# Side-chain substitutions in a minibinder against a bacterial Ig-like domain

The starting design was a 64-residue minibinder that lay with its first strand paired to a strand of its target, a bacterial Ig-like domain-containing protein from Bacteria candidate phyla. All complexes described here were modeled, and all binding outcomes were predicted from those models rather than measured.

Target sequence: MRFLSTARPAEPVRAWPRLPALRVTLETGDPATDAALGVVSIRVGVAGGRAPMRLYLYVNGDLAEAWTDSEGSFDLSLDEYGPGRHAVTARAVDALGRWAGASLIVACFAETSERE

Starting binder sequence: SPNYVALAFDADDPALRGLDLKSARPLPDGRVRVSLTFRGRPFEFVARPSEIEATVRRIARRAA

Backbone model:
């Protein structure tokens, strides 16, 4: 009689078939270009999912942009949002209905204490 | 007119959990004075813009 190990069954169906994990990335653009435009440029990417994808970008909990693609871009205007801690959240869903997300904090500071 | 400085970081990075950036002030020589708290402890440093992230991550490692 052979004892079955849970270590061996720990690989059963999940290892076959292999489904790529749905992943979302949030990246910022070139600081010098962004500074000249007064923005923080944000690039959203998604990988490992089944096309078509839907991407959503939220700033401080409010929907700012949406795409029907595996990537998108958004310029966070520093004049529009102002000083403070801005939460940027991306959410993506694939054709199989799997969701993934990523979050970025943009901390914005005024160079002077001007707001009088 | 007001000028702005912005710093962006991954909110989901467990190494940066508890990071709170308080200020970032450009200096005349192009370096930046950064003030922060990490898990309630204050830190301040001066660094070139390209070195700020690495410096914050080093602070977080040492405080962990």
């Amino acid at each position: 009689m052979r004892f079955l190990s849970t270590a061996r069954p720990a690989e059963p169906v999940r290892a076959w078939p292999r489904l790529p994990a749905l992943r979302v990335t949030l990246e910022t653009g070139d600081p010098a270009t962004d500074a000249a435009l007064g923005v923080v440029s944000i690039r959203v990417g998604v990988a490992g999912g089944r096309a078509p994808m839907r991407l959503y970008l939220y700033v401080n909990g409010d929907l700012a942009e949406a795409w029907t693609d595996s990537e998108g871009s958004f310029d966070l205007s520093l004049d529009e949002y102002g000083p403070g801690r801005h939460a940027v959240t991306a959410r993506a869903v694939d054709a199989l209905g799997r969701w993934a997300g990523a979050s970025l904090i943009v901390a914005c500071f005024a160079e002077t204490s001007e707001r009088e | 007119s007001p000028n702005y400085v912005a710093l962006a970081f991954d909110a989901d990075d467990p190494a940066l959990r508890g990071l709170d950036l308080k200020s970032a002030r450009p200096l005349p020589d192009g370096r930046v004075r950064v003030s922060l708290t990490f898990r309630g402890r204050p830190f301040e440093f001066v660094a070139r813009p390209s070195e700020i992230e690495a410096t914050v991550r080093r602070i977080a490692r040492r405080a962990a």

Binder residues Asn3, Val5, Leu7, Phe9 and Ala11 made backbone hydrogen bonds with target residues Glu111, Phe109, Ala107, Ile105 and Ser103, respectively. From the binder's second strand, Leu21, Ala24 and Pro26 rested against the target's Ala107, Phe109 and Glu111.

Each variant was made from, and compared with, the best design so far, called the parent. Substituted residues always belong to the binder, and the residues they contact belong to the target.

## The paired strand and its neighbors

The first variant was Ala8→Ile + Phe9→Tyr + Leu21→Tyr. In the parent, Ala8 touched Leu104, Phe9 paired with and lay against Ile105, and Leu21 touched Ala107. When the variant was modeled, the complex was stabilized, and it became the parent. Ile8 reached Thr28, Val40 and Val106 as well as Leu104, Tyr9 kept the Ile105 contacts, and Tyr21 added Phe109, although binder Ala6 lost Leu78. Greater burial of nonpolar surface probably helped, but no single substitution could be credited.

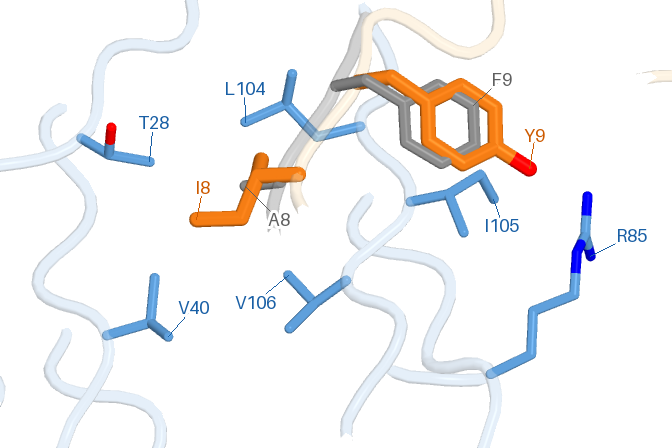
Ala8→Ile and Phe9→Tyr near target Thr28, Val40, Leu104, Ile105 and Val106, with old side chains in gray, new ones in orange and target residues in blue. In every panel, a dashed line is a polar contact in that particular model; the text follows the consensus of the predictions, so the two can differ.

Val5→Leu + Tyr9→Phe + Asp12→Pro altered residues hydrogen-bonded to the backbones of Phe109, Ile105 and Ser103, respectively. The predicted binding verdict was strongly unfavorable, with no reliable placement of the binder. Phe9 had been compatible with the starting complex, so suspicion fell more on the other substitutions, particularly proline, which cannot donate a hydrogen bond.

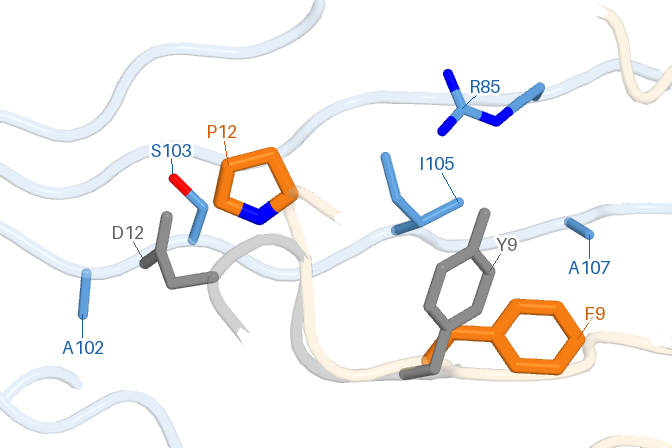
Tyr9→Phe and Asp12→Pro near target Ser103, Ile105 and Ala107.

In Tyr9→Leu + Asp20→Leu + Ala24→Ser, the original residues lay against Ile105, grazed Arg85 and touched Phe109, respectively. The combination appeared to hurt predicted binding severely, and no trustworthy complex emerged. It removed an aromatic ring, a negative charge near arginine and a small nonpolar contact at once, leaving the cause unresolved.

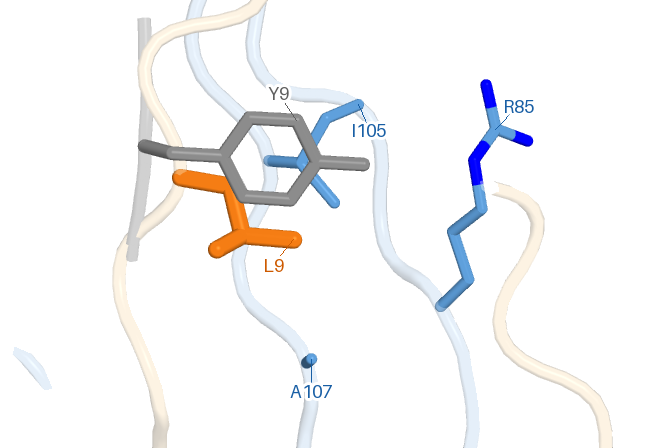
Tyr9→Leu near target Arg85, Ile105 and Ala107.

Ala6→Leu + Ser23→Met + Pro26→His replaced an alanine that only brushed Val40 and Val106 through Cys108, a serine at the fringe of Phe109, and a proline resting on Glu111. The computed effect was detrimental. Leu6 reached Pro31, Asp34, Ala35, Val40, Leu78 and Cys108, Met23 remained peripheral, and the His26 backbone hydrogen-bonded to Glu111. Meanwhile, binder Asn3 lost its packing on Glu111, and binder Tyr4 exchanged Asp79 and Pro83 for Ala35 and a hydrogen bond to Leu78. Disturbance of this end of the strand may have outweighed the added contacts.

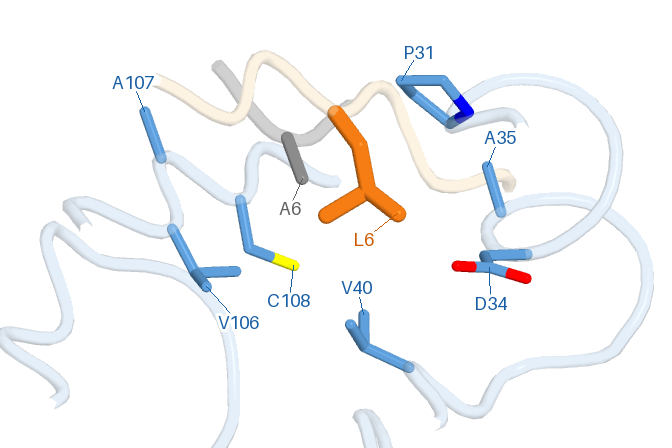
Ala6→Leu near target Pro31, Asp34, Ala35, Val40 and Cys108.

Ala11→Lys changed the loop residue that paired with Ser103 and nestled against Ser103, Leu104 and Ile105. Recognition of the target was predicted to deteriorate. Lys11 kept the backbone bond but lost Leu104 and formed no salt bridge, suggesting that a long, charged side chain fitted poorly here.

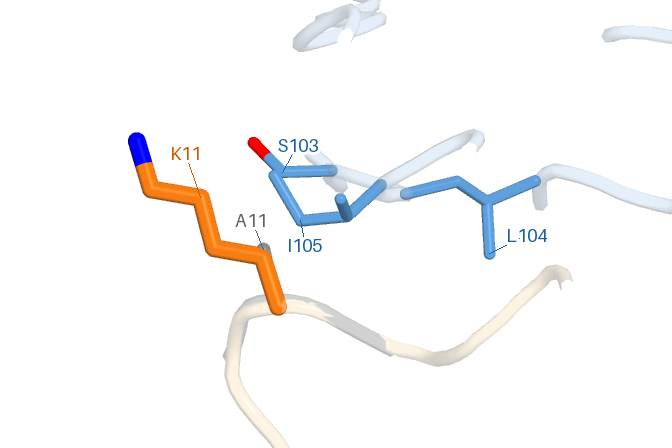
Ala11→Lys beside target Ser103, Leu104 and Ile105.

## The N-terminal end and the flanking contacts

Tyr4→Ser removed a ring that contacted Leu78, Asp79, Pro83, Cys108 and Ala110 and hydrogen-bonded to Asp79. When this variant was modeled, the complex was stabilized, and it was carried forward as the parent. Ser4 took over the backbone pairing with Phe109 from binder Val5 and hydrogen-bonded to Glu111. Binder Pro2 replaced Asn3 as the backbone partner of Glu111, while Asn3 moved to Leu78. The small side chain apparently let this end of the strand settle into a more favorable register.

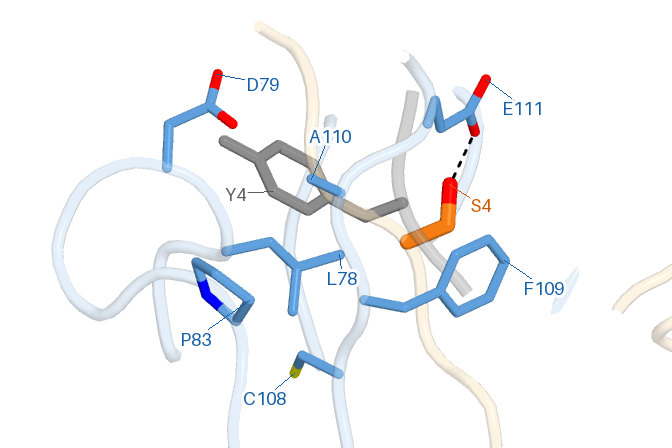
Tyr4→Ser among target Leu78, Asp79, Pro83, Phe109 and Glu111.

Tyr9→Leu was then made alone, at the residue paired with and lying against Ile105. The predicted verdict was strongly unfavorable, and the binder had no dependable position. Both tyrosine and phenylalanine had supported a complex, so a flat aromatic ring probably covered Ile105 in a way that branched leucine could not.

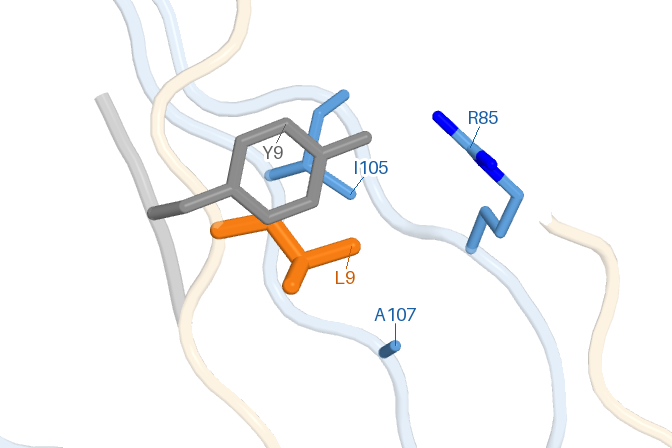
The single substitution Tyr9→Leu near target Arg85, Ile105 and Ala107.

Ala24→Ser added a hydroxyl to a side chain resting on Phe109. This seemed to hurt computed binding greatly, leaving no credible bound arrangement. Burying a polar group against the ring may have been costly, although the contacts alone did not explain so large an effect.

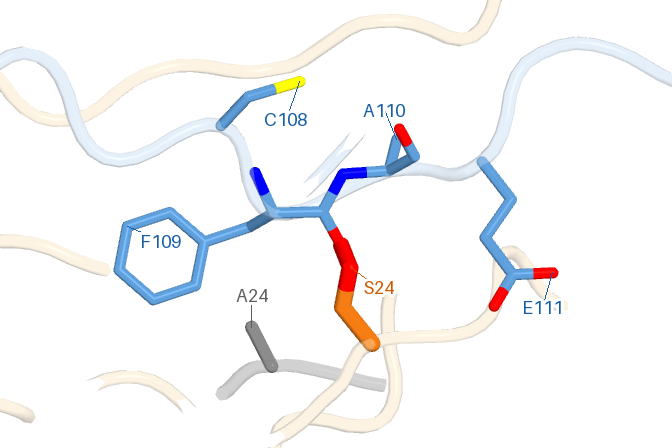
Ala24→Ser near target Phe109 and its neighbors Cys108, Ala110 and Glu111.

Ala11→Phe enlarged the loop residue that, in this parent, paired with Ser103 and touched Ser103 and Ile105. The predicted effect was highly detrimental, and the binder could not be placed with confidence. Together with the lysine result, this pointed to limited space.

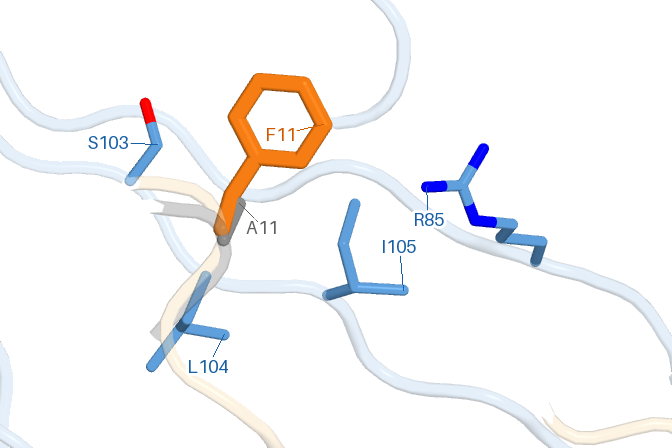
Ala11→Phe near target Arg85, Ser103 and Ile105.

Pro26→Lys replaced a residue lying against Phe109 and Glu111. Recognition was predicted to deteriorate sharply. Lys26 formed a salt bridge with Glu111 but lost Phe109, and binder Ala6 lost its packing on Ala107. An exposed ion pair probably could not repay the loss of proline's rigidity and nonpolar contact, a reading consistent with the earlier His26 variant.

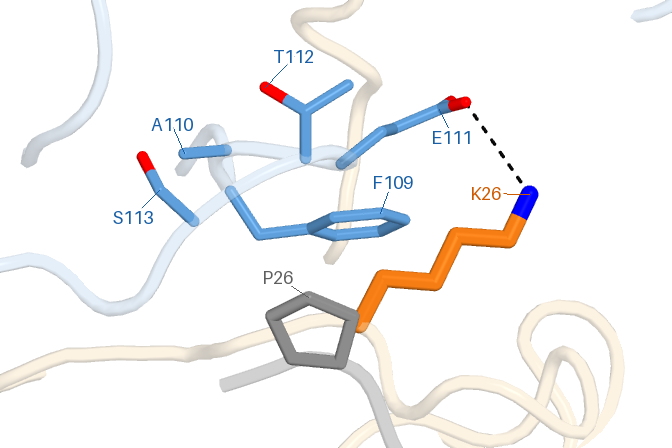
Pro26→Lys near target Phe109, Glu111 and Thr112.

## Backbone pairing and the nonpolar patch

Ser4→Arg + Ala6→Gly + Leu7→Lys changed the serine bonded to Phe109 and Glu111 and both residues paired with Ala107, of which Ala6 also lay against Ala107 and Phe109. When the variant was modeled, the complex was greatly destabilized and had no well-defined geometry. Bulk at position 4, flexibility at position 6 and charge at position 7 could each have disrupted the pairing.

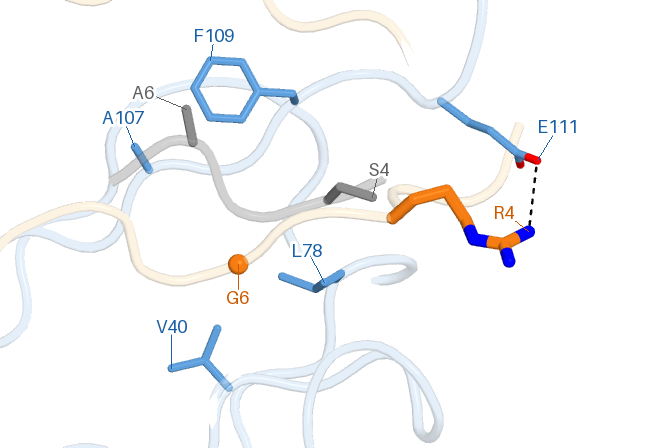
Ser4→Arg and Ala6→Gly near target Ala107, Phe109 and Glu111.

Asn3→Gly + Ala6→Gly + Leu7→Ile altered the same partners of Ala107, along with an asparagine that hydrogen-bonded to Asp79 and the Leu78 backbone and touched Gly82. The predicted verdict was strongly unfavorable, again without a reliable docking position. Glycine lacks a side chain and is a poor strand former, so it may have loosened the strand, but its effect was not isolated.

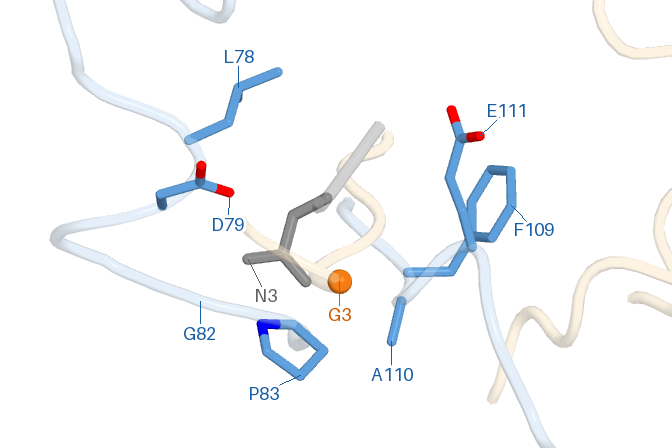
Asn3→Gly, with the variant laid onto the parent's pose, near target Leu78, Asp79 and Gly82.

Ser4→Tyr + Ile8→Ala + Asp20→Glu restored two starting residues and lengthened an acidic one. In the parent, Ser4 engaged Phe109 and Glu111, Ile8 contacted Thr28, Val40, Leu104 and Val106, and Asp20 formed a salt bridge with Arg85. The combination appeared to hurt predicted binding severely. The binder shifted and its N-terminal pairing returned to the starting register, with Tyr4 back near Leu78 and Pro83. Ala8 scarcely reached the target, and Glu20 held no lasting contact. All three changes plausibly contributed.

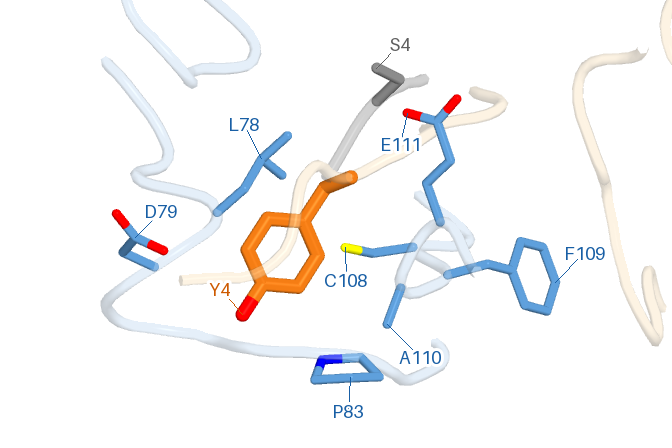
Ser4→Tyr among target Leu78, Asp79, Pro83, Phe109 and Glu111.

Ala11→Leu placed a branched nonpolar side chain where alanine met Ser103 and Ile105. The computed effect was highly detrimental, with no convincing complex. Charged, aromatic and aliphatic replacements had now all fared worse than alanine, implicating their size.

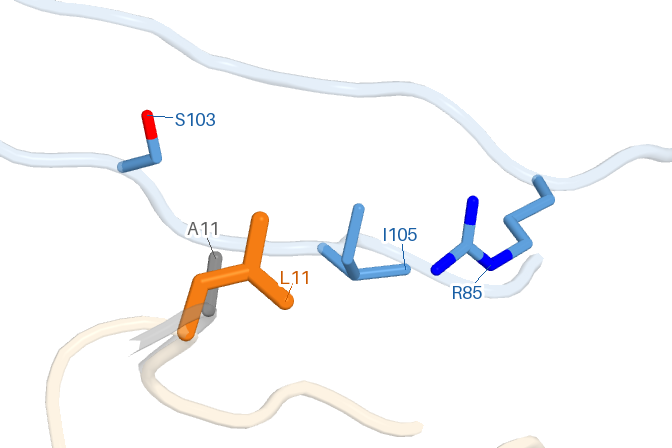
Ala11→Leu near target Arg85, Ser103 and Ile105.

Ile8→Thr + Asp10→Tyr + Val32→Leu changed the isoleucine on the nonpolar patch around Val40, an aspartate that skimmed Ser103 and Leu104, and a third-strand valine touching Phe109. Recognition was predicted to deteriorate sharply. The binder shifted, Thr8 lost Val40, and Leu32 made no consistent contact. Tyr10 reached target Leu26 and Leu104, hydrogen-bonding to the Leu26 backbone, but this apparently did not offset the lost packing and the altered N-terminal pairing.

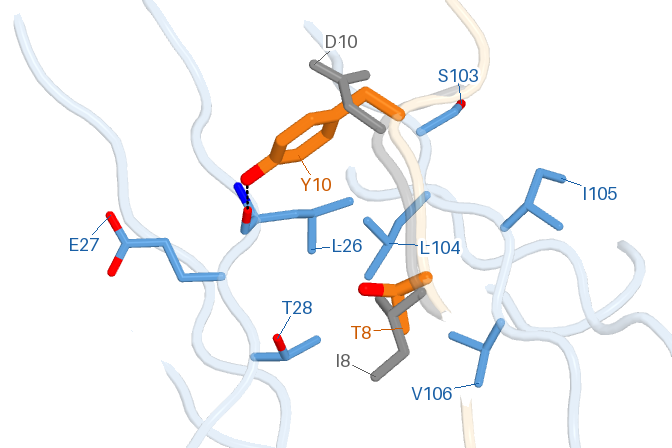
Ile8→Thr and Asp10→Tyr near target Leu26, Thr28, Leu104 and Val106.

Ile8→Pro replaced the residue contacting Thr28, Val40, Leu104 and Val106. When it was modeled, the complex was greatly destabilized. Pro8 had no persistent target contact, and the binder moved, with its Asn3 now pairing with Phe109. Proline probably distorted the strand as well as vacating the patch.

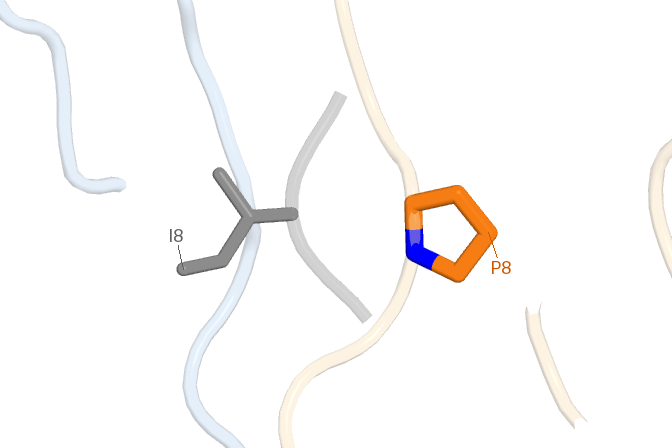
Ile8→Pro, with the old binder laid onto the new pose and no target residue close enough to be drawn.

## The resulting interface and its preferences

The best design carried Tyr4→Ser + Ala8→Ile + Phe9→Tyr + Leu21→Tyr. It was predicted to bind far better than the starting design, and its interface was modeled with confidence.

Final binder sequence: SPNSVALIYDADDPALRGLDYKSARPLPDGRVRVSLTFRGRPFEFVARPSEIEATVRRIARRAA

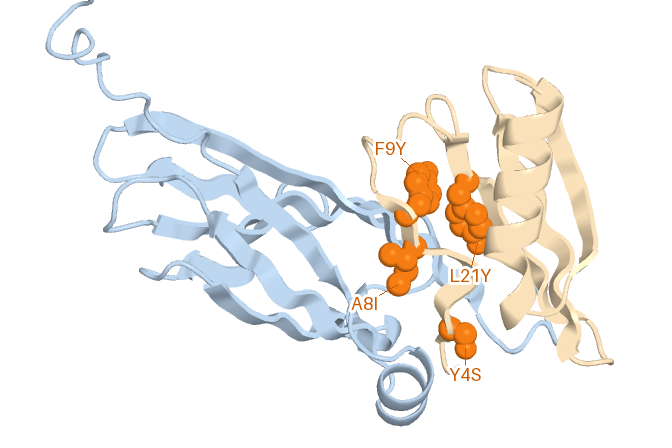
The whole final complex, with the target in pale blue, the binder in pale orange and side chains differing from the start as orange spheres.

The predictions favored a binder whose backbone paired with the target from Ser103 to Glu111, through positions 2, 4, 6, 7, 9 and 11. Along this strand they favored a small polar residue at position 4, a branched nonpolar residue at position 8 against Thr28, Val40, Leu104 and Val106, and an aromatic ring at position 9 over Ile105. Alanine suited the apparently tight space at position 11.

Beside the strand, the predictions favored compact nonpolar residues around target Phe109, notably binder Ala24 and Pro26. The best design also used Asn3 against target Leu78 and Asp79, Ala6 and Val32 against Phe109, Asp20 against Arg85, and Tyr21 against Gly84, Arg85 and Ala107, although none of these was tested alone.

The substitutions to avoid, on these predictions, were larger side chains at positions 4 and 11, leucine at 9, serine at 24, lysine at 26, and proline or probably glycine within the paired strand. Added contacts, even a salt bridge, brought no predicted gain when they came at the expense of this close packing.